# Nanobody variants against a Methylobacteriaceae DUF6894 protein

An arginine set among acidic residues, on a strand with its backbone open to pairing, marked the binding site on this DUF6894 domain-containing protein from Methylobacteriaceae. A largely hydrophobic helix face lay alongside.

Target sequence: MARYFFDIHDGADLRDEVGREIGDPLALRREALRVMTALMAAEAEDSQDSTLVLTVRNETGDGVMTIRLVCQIDDR

Starting nanobody, numbered sequentially rather than by an antibody scheme: EVQLVESGGGLVQPGRSLTLSCAASGFTFDLDLMGWYRQAPGKQRELVAAIVVETLLYADSVKGRFTISRDNAKNSIYLQMNSLRPEDTALYYCAANEAGSVWMYWGQGTQVTVSS

Co-folded model of the target and the binder:
Amino acid sequence: MARYFFDIHDGADLRDEVGREIGDPLALRREALRVMTALMAAEAEDSQDSTLVLTVRNETGDGVMTIRLVCQIDDR
Amino acid sequence: EVQLVESGGGLVQPGRSLTLSCAASGFTFDLDLMGWYRQAPGKQRELVAAIVVETLLYADSVKGRFTISRDNAKNSIYLQMNSLRPEDTALYYCAANEAGSVWMYWGQGTQVTVSS
Repeated sequence: MARYFFDIHDGADLRDEVGREIGDPLALRREALRVMTALMAAEAEDSQDSTLVLTVRNETGDGVMTIRLVCQIDDR
Repeated sequence: EVQLVESGGGLVQPGRSLTLSCAASGFTFDLDLMGWYRQAPGKQRELVAAIVVETLLYADSVKGRFTISRDNAKNSIYLQMNSLRPEDTALYYCAANEAGSVWMYWGQGTQVTVSS
């Protein structure tokens, strides 16, 4: 088990100061993707272009994963 | 029927505190996101604080002053807002998203006004 922090940039910086214990590398990826998709649902509704970047940090502050999610809506 | 009901807004002087509440009802599935957004006049709506899955996120502008919490028994979230500033003036919306869904639900908003 190790503690990881999920920081997000959606045009503003959103910091995870608490973190959580995750003991499985596959679980880490699953949790990061679950957070990202939930936020994209919230944020893409109001915009035609949305970019979210999630950075996973470990306890020493090192980035161990980055996920970029882009949603572009072309209304015809 | 799905509902999000906010309460706790008001007019306060700078440096004072407010607590916002949001009660959720009518949802079929667990919520992956429950949190607070705000919109000031002439600005885009921005995330203030949210519980996303089990991650607590805060905008840098409110870090150290605002605290989000959740009461699962009441299906509610709260926003404790301390050391309020005039720039915190906005319409505060509760928002929620069900697990496995892209559909967002929004409350009607509760006004917070911070002025002398």

At the start, the binder's CDR2 paired with the backbone of that arginine, target Arg15, while CDR1 and CDR3 met the helix between target Arg34 and Ala42. All structures and outcomes were computed by a prediction model, not measured. Each round began from the best design so far.

## 1. p.Leu57Asp/p.Met104Asn

This pair ranked far worse than the start. In CDR2, Leu57 had rested against target Ile8, Leu14 and Asp16, and in CDR3, Met104 had covered target Ala41 and Ala42. The model could not place the variant reliably, plausibly because polar side chains suited one or both greasy patches poorly.

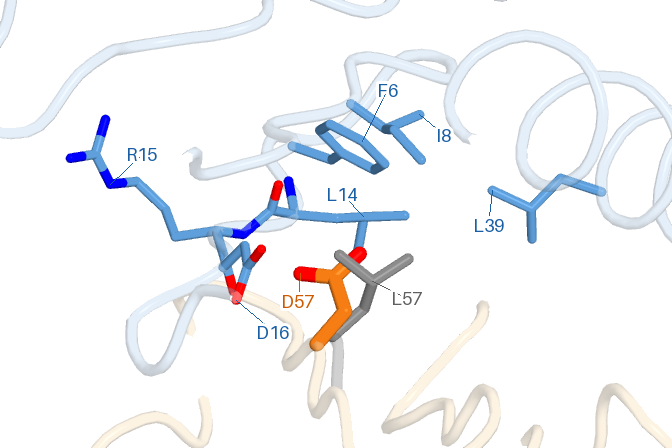
Binder p.Leu57Asp laid onto the earlier pose, with the old side chain gray, the new one orange and target residues, including Ile8, Leu14 and Asp16, blue. Dashes in these pictures mark polar contacts in a single prediction; some don't hold up in repeat predictions, and the text doesn't count them.

## 2. p.Asn97Val

The mutation was predicted to be deleterious. CDR3 Asn97 had only grazed target Ala38 and Ala41. Valine settled against Ala41, but polar links to target Asp13, Glu45 and Asp46 disappeared elsewhere, perhaps outweighing that gain.

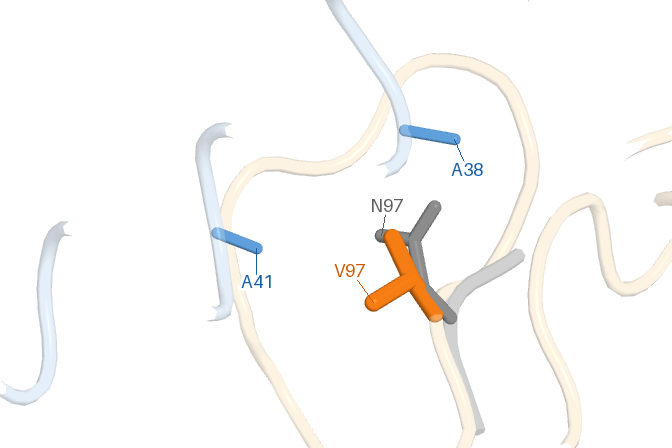
Binder p.Asn97Val beside target Ala38 and Ala41.

## 3. p.Asp32Glu/p.Met104Tyr

The ranking stayed about the same, and neither mutation was kept. In CDR1, Glu32 preserved the salt bridge to target Arg34. Tyr104 still covered target Ala41 and Ala42 and added a hydrogen bond to the Ala38 backbone, but framework Arg45 lost its salt bridge to target Asp46.

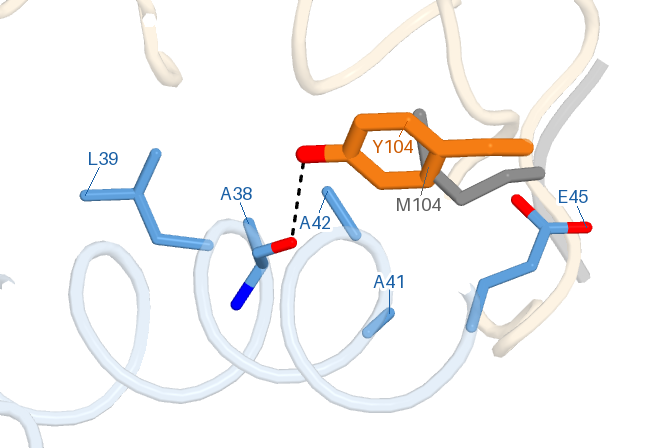
Binder p.Met104Tyr with target Ala38, Ala41 and Ala42.

## 4. p.Ala59Phe

This variant underperformed in silico. CDR2 Ala59 had scarcely reached target Asp13 and Leu14, whereas phenylalanine leaned on target Ala12 and Leu14. The ring may have displaced its loop, since binder Val53 left target Val35 and binder Leu57 left target Asp16.

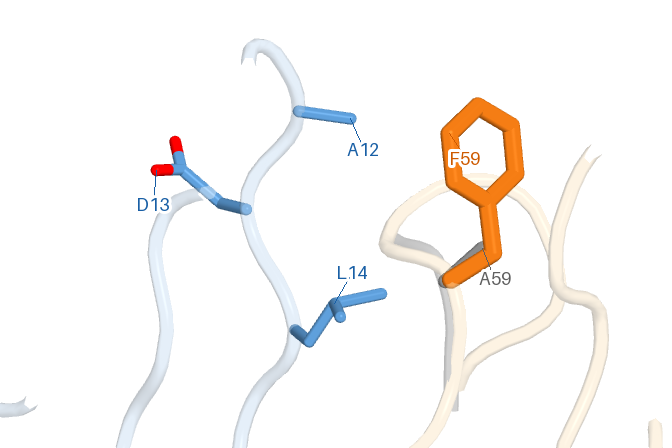
Binder p.Ala59Phe near target Ala12, Asp13 and Leu14.

## 5. p.Tyr58Arg

Arginine came out ahead in the prediction and was carried forward. This CDR2 position kept its backbone hydrogen bond to target Arg15, and packing shifted nearby, with framework Asp60 closing on target Asp13. The contacts gave no clear explanation, though a positive charge may have suited the acidic surroundings, including target Glu17.

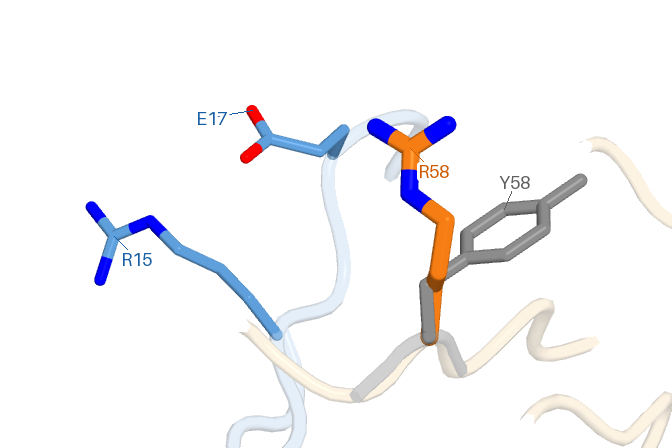
Binder p.Tyr58Arg with target Arg15 and Glu17.

## 6. p.Val52Ile/p.Ala59Val

By the model, this variant was far less likely to bind. CDR2 Val52 had sat against target Val35 and Leu39, with binder Ala59 skimming the strand. No reliable pose emerged once both were enlarged, suggesting little spare room at one or both positions.

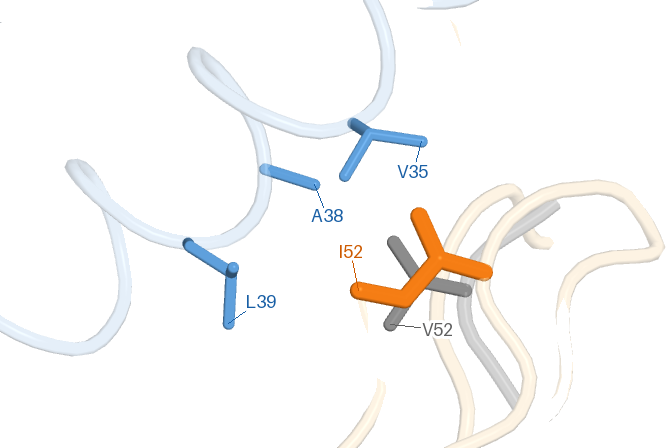
Binder p.Val52Ile with target Val35, Ala38 and Leu39.

## 7. p.Leu56Val/p.Val102Met

Together these ranked better and gave the best design so far. CDR2 position 56 remained at the fringe of target Arg15 to Glu17, now also brushing Val18. In CDR3, Val102 had hardly reached target Ala41, while the longer methionine lay against both Met40 and Ala41. Framework Gln44 also gained a hydrogen bond to target Gln48. Added hydrophobic cover was a plausible cause, but neither mutation was tested alone.

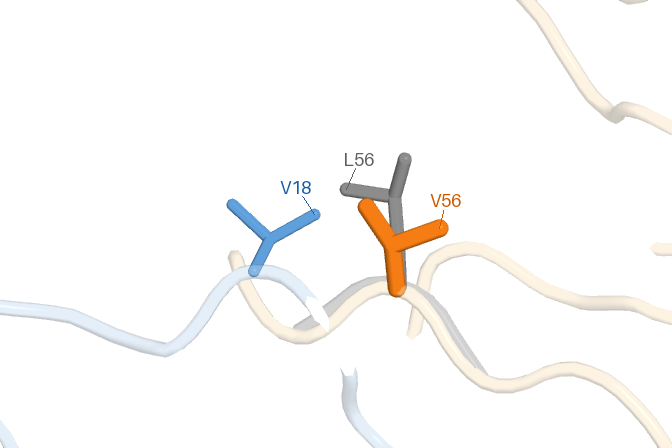
Binder p.Leu56Val beside target Val18.

## 8. p.Asp32Glu/p.Met104Leu

The pair came out behind in the prediction. Glu32 again held the salt bridge to target Arg34. Met104 had spanned target Ala41, Ala42 and Glu45, whereas leucine met only Ala42, so its shorter reach was the likelier, though unproven, cause.

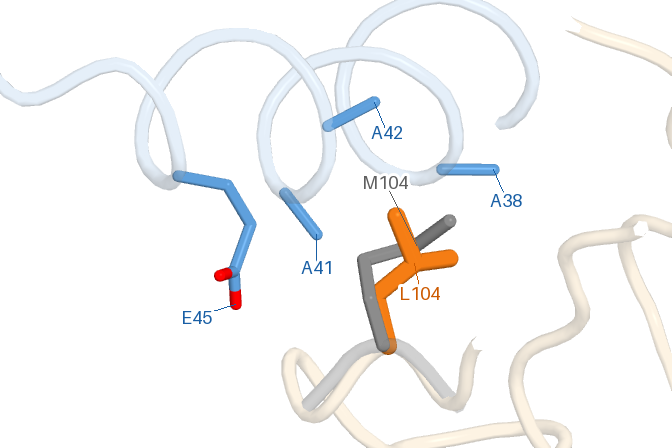
Binder p.Met104Leu with target Ala41, Ala42 and Glu45.

## 9. p.Asn97Val

On this background the mutation was predicted to be neutral and was not retained. Valine replaced glancing contacts with packing against target Ala41 and Ala42, and framework Tyr37 gained a hydrogen bond to target Glu43. In exchange, the bond to target Gln48 vanished and binder Met104 left target Glu45.

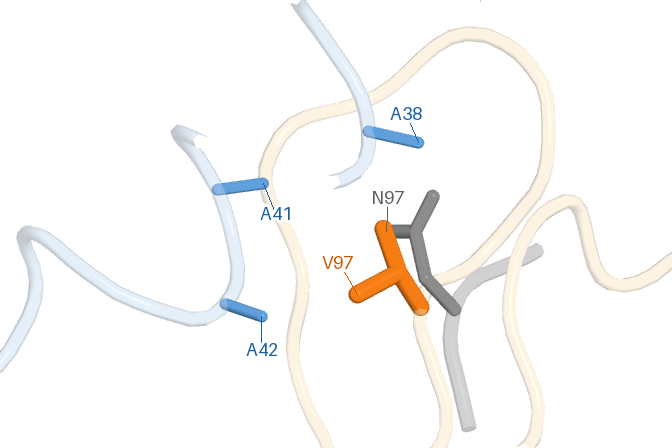
Binder p.Asn97Val facing target Ala38, Ala41 and Ala42.

## 10. p.Leu33Phe/p.Val53Ala

This combination ranked worse. CDR1 Leu33 had touched target Ala38 and Leu39, but phenylalanine kept only Leu39. Shortening CDR2 Val53 preserved contact with target Arg34 and gave up Val35. Both positions thus covered less of the helix, which probably contributed.

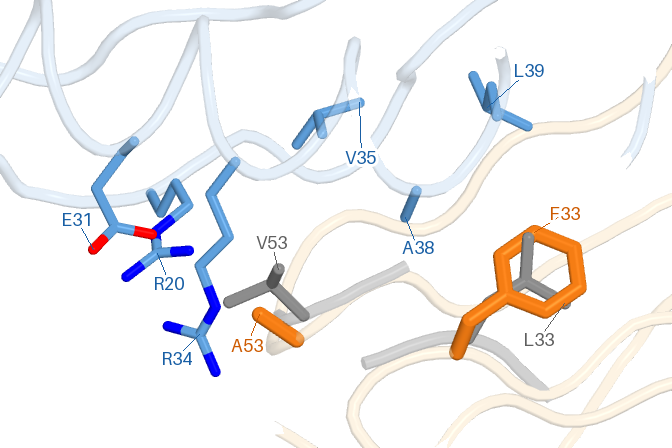
Binder p.Leu33Phe/p.Val53Ala with target Arg34, Val35, Ala38 and Leu39.

## 11. p.Leu57Tyr

Tyrosine underperformed by a wide margin in silico. It retained leucine's contacts with target Ile8 and Leu14, traded Asp16 for Val35, and hydrogen-bonded to the Phe6 backbone. However, binder Arg58 and Asp60 lost their backbone bonds to target Arg15 and Asp13. The larger ring apparently pried the paired backbones apart.

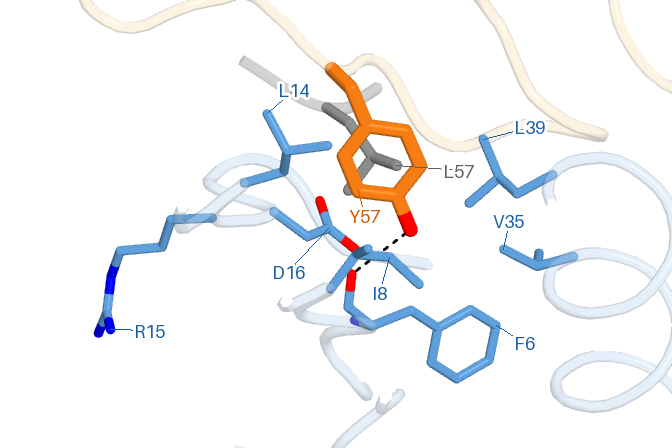
Binder p.Leu57Tyr among target Phe6, Ile8, Leu14 and Val35.

## 12. p.Asn97Val/p.Met104Gly

This variant outperformed the best design so far in silico, and both mutations were kept. Val97 again pressed against target Ala41 and Ala42. Gly104 exchanged methionine's side-chain packing for a backbone-to-backbone hydrogen bond with target Ala41, while framework Tyr37 engaged target Glu43 and Trp106 met target Ala42. Valine alone had been neutral in round 9, so glycine made the difference in its presence, perhaps by letting CDR3 approach the helix.

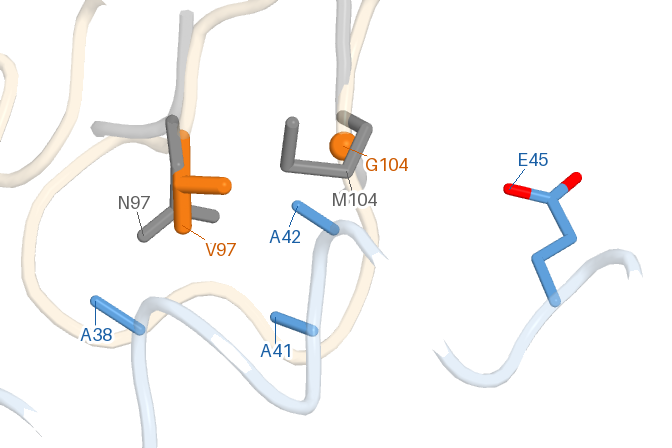
Binder p.Asn97Val/p.Met104Gly with target Ala38, Ala41, Ala42 and Glu45.

## 13. p.Leu57Ile/p.Ser101Glu

The prediction was essentially unchanged, and the pair was left out. Ile57 kept target Ile8 and Asp16 and added Leu14, Arg15 and Leu39, while CDR3 position 101 stayed at the margin of target Ala41. Binder Trp106 slipped off target Ala42, possibly offsetting the broader packing.

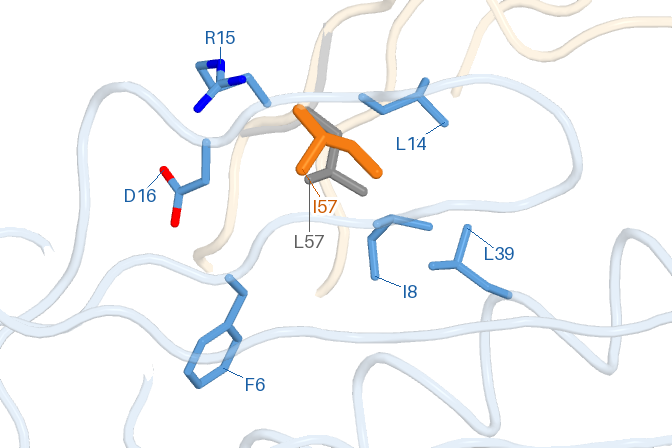
Binder p.Leu57Ile among target Ile8, Leu14, Asp16 and Leu39.

## 14. p.Leu57Tyr/p.Val97Ala

These mutations made binding less likely, by the model. Tyr57 again reached the backbone of target Phe6, and the backbone bonds to target Arg15 and Asp13 again broke, suggesting the same problem as in round 11. Ala97 touched target Ala38 instead of Ala41 and Ala42, and its share of the effect could not be separated.

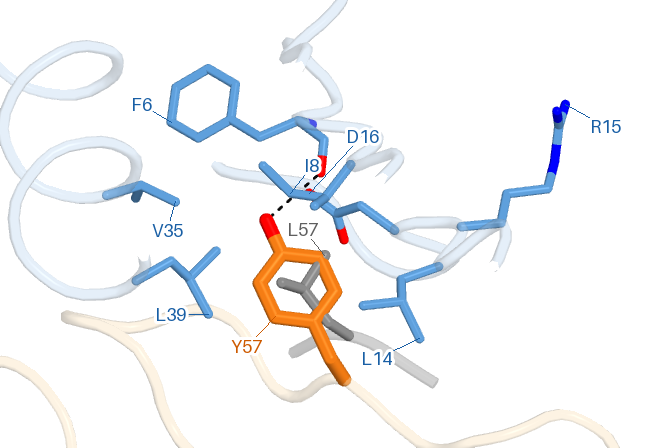
Binder p.Leu57Tyr with target Phe6, Ile8, Leu14 and Arg15.

## 15. p.Arg58Glu/p.Val97Phe

The pair was predicted to be strongly deleterious. Glu58 kept the backbone bond to target Arg15 but brought negative charge near target Glu17, and framework Lys63 moved close to the like-charged target Arg15. Phe97 met target Ala38 and Ala41, giving up Ala42. Repulsion, bulk or both could have been responsible.

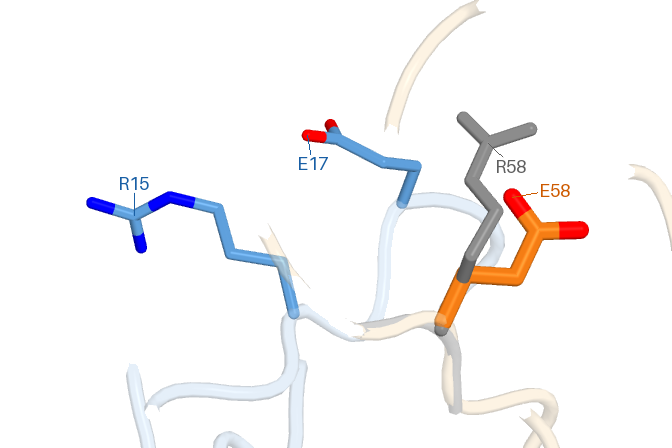
Binder p.Arg58Glu near target Arg15 and Glu17.

## 16. p.Val52Tyr/p.Glu54Gln

This variant fell far behind in the prediction. Tyr52 kept target Val35 but swapped Leu39 for Arg34 and Ala38, and CDR2 Gln54 loosened glutamate's contact with target Arg20. Binder Asp32 lost its salt bridge to target Arg34, perhaps because the ring intruded; removing the charge beside Arg20 may also have mattered.

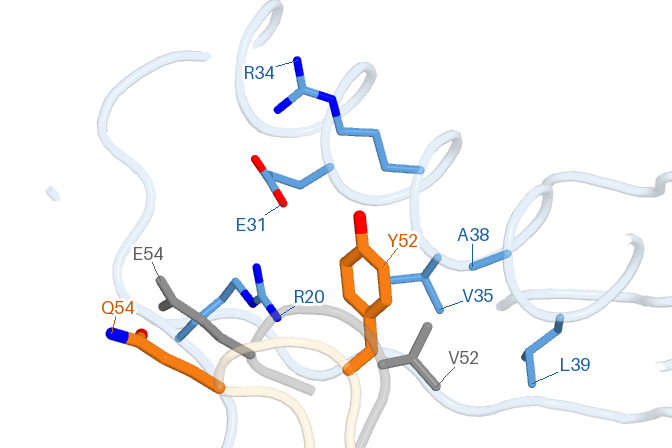
Binder p.Val52Tyr/p.Glu54Gln with target Arg20, Arg34, Val35 and Leu39.

## What the predictions favored

The design from round 12 was the best overall and ranked far better than the start. It carried p.Leu56Val/p.Tyr58Arg/p.Asn97Val/p.Val102Met/p.Met104Gly.

Final sequence: EVQLVESGGGLVQPGRSLTLSCAASGFTFDLDLMGWYRQAPGKQRELVAAIVVETVLRADSVKGRFTISRDNAKNSIYLQMNSLRPEDTALYYCAAVEAGSMWGYWGQGTQVTVSS

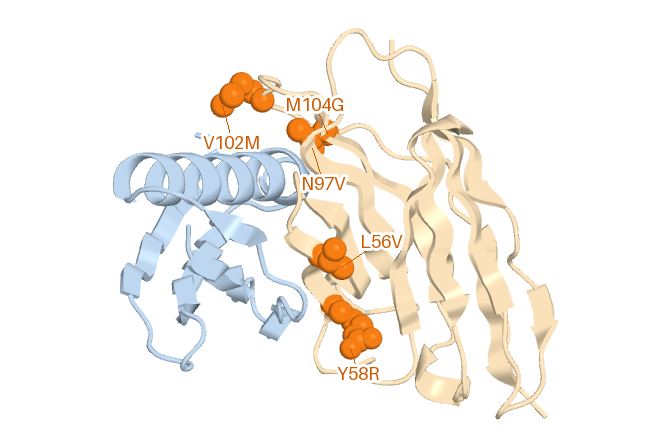
The final complex, with the target pale blue, the binder pale orange and side chains that differ from the start as orange spheres.

Along the strand, the predictions favored intact backbone pairing from binder positions 58 and 60 to target Arg15 and Asp13. Arginine was preferred at 58, with an aliphatic leucine or isoleucine at 57 against target Ile8.

Along the helix, they favored an acid at binder position 32 for target Arg34, and modest hydrophobic side chains at 33, 52 and 53. Around target Ala41 and Ala42, the preferred binder combination was Val97 with Gly104, alongside Met102, which had arrived together with Val56.

The clearest things to avoid in the binder were tyrosine at 57 and phenylalanine at 59. Paired mutations also cast doubt on acids at 57 or 58 and anything larger than valine at 52. In the model, new side-chain contacts did not make up for lost backbone pairing.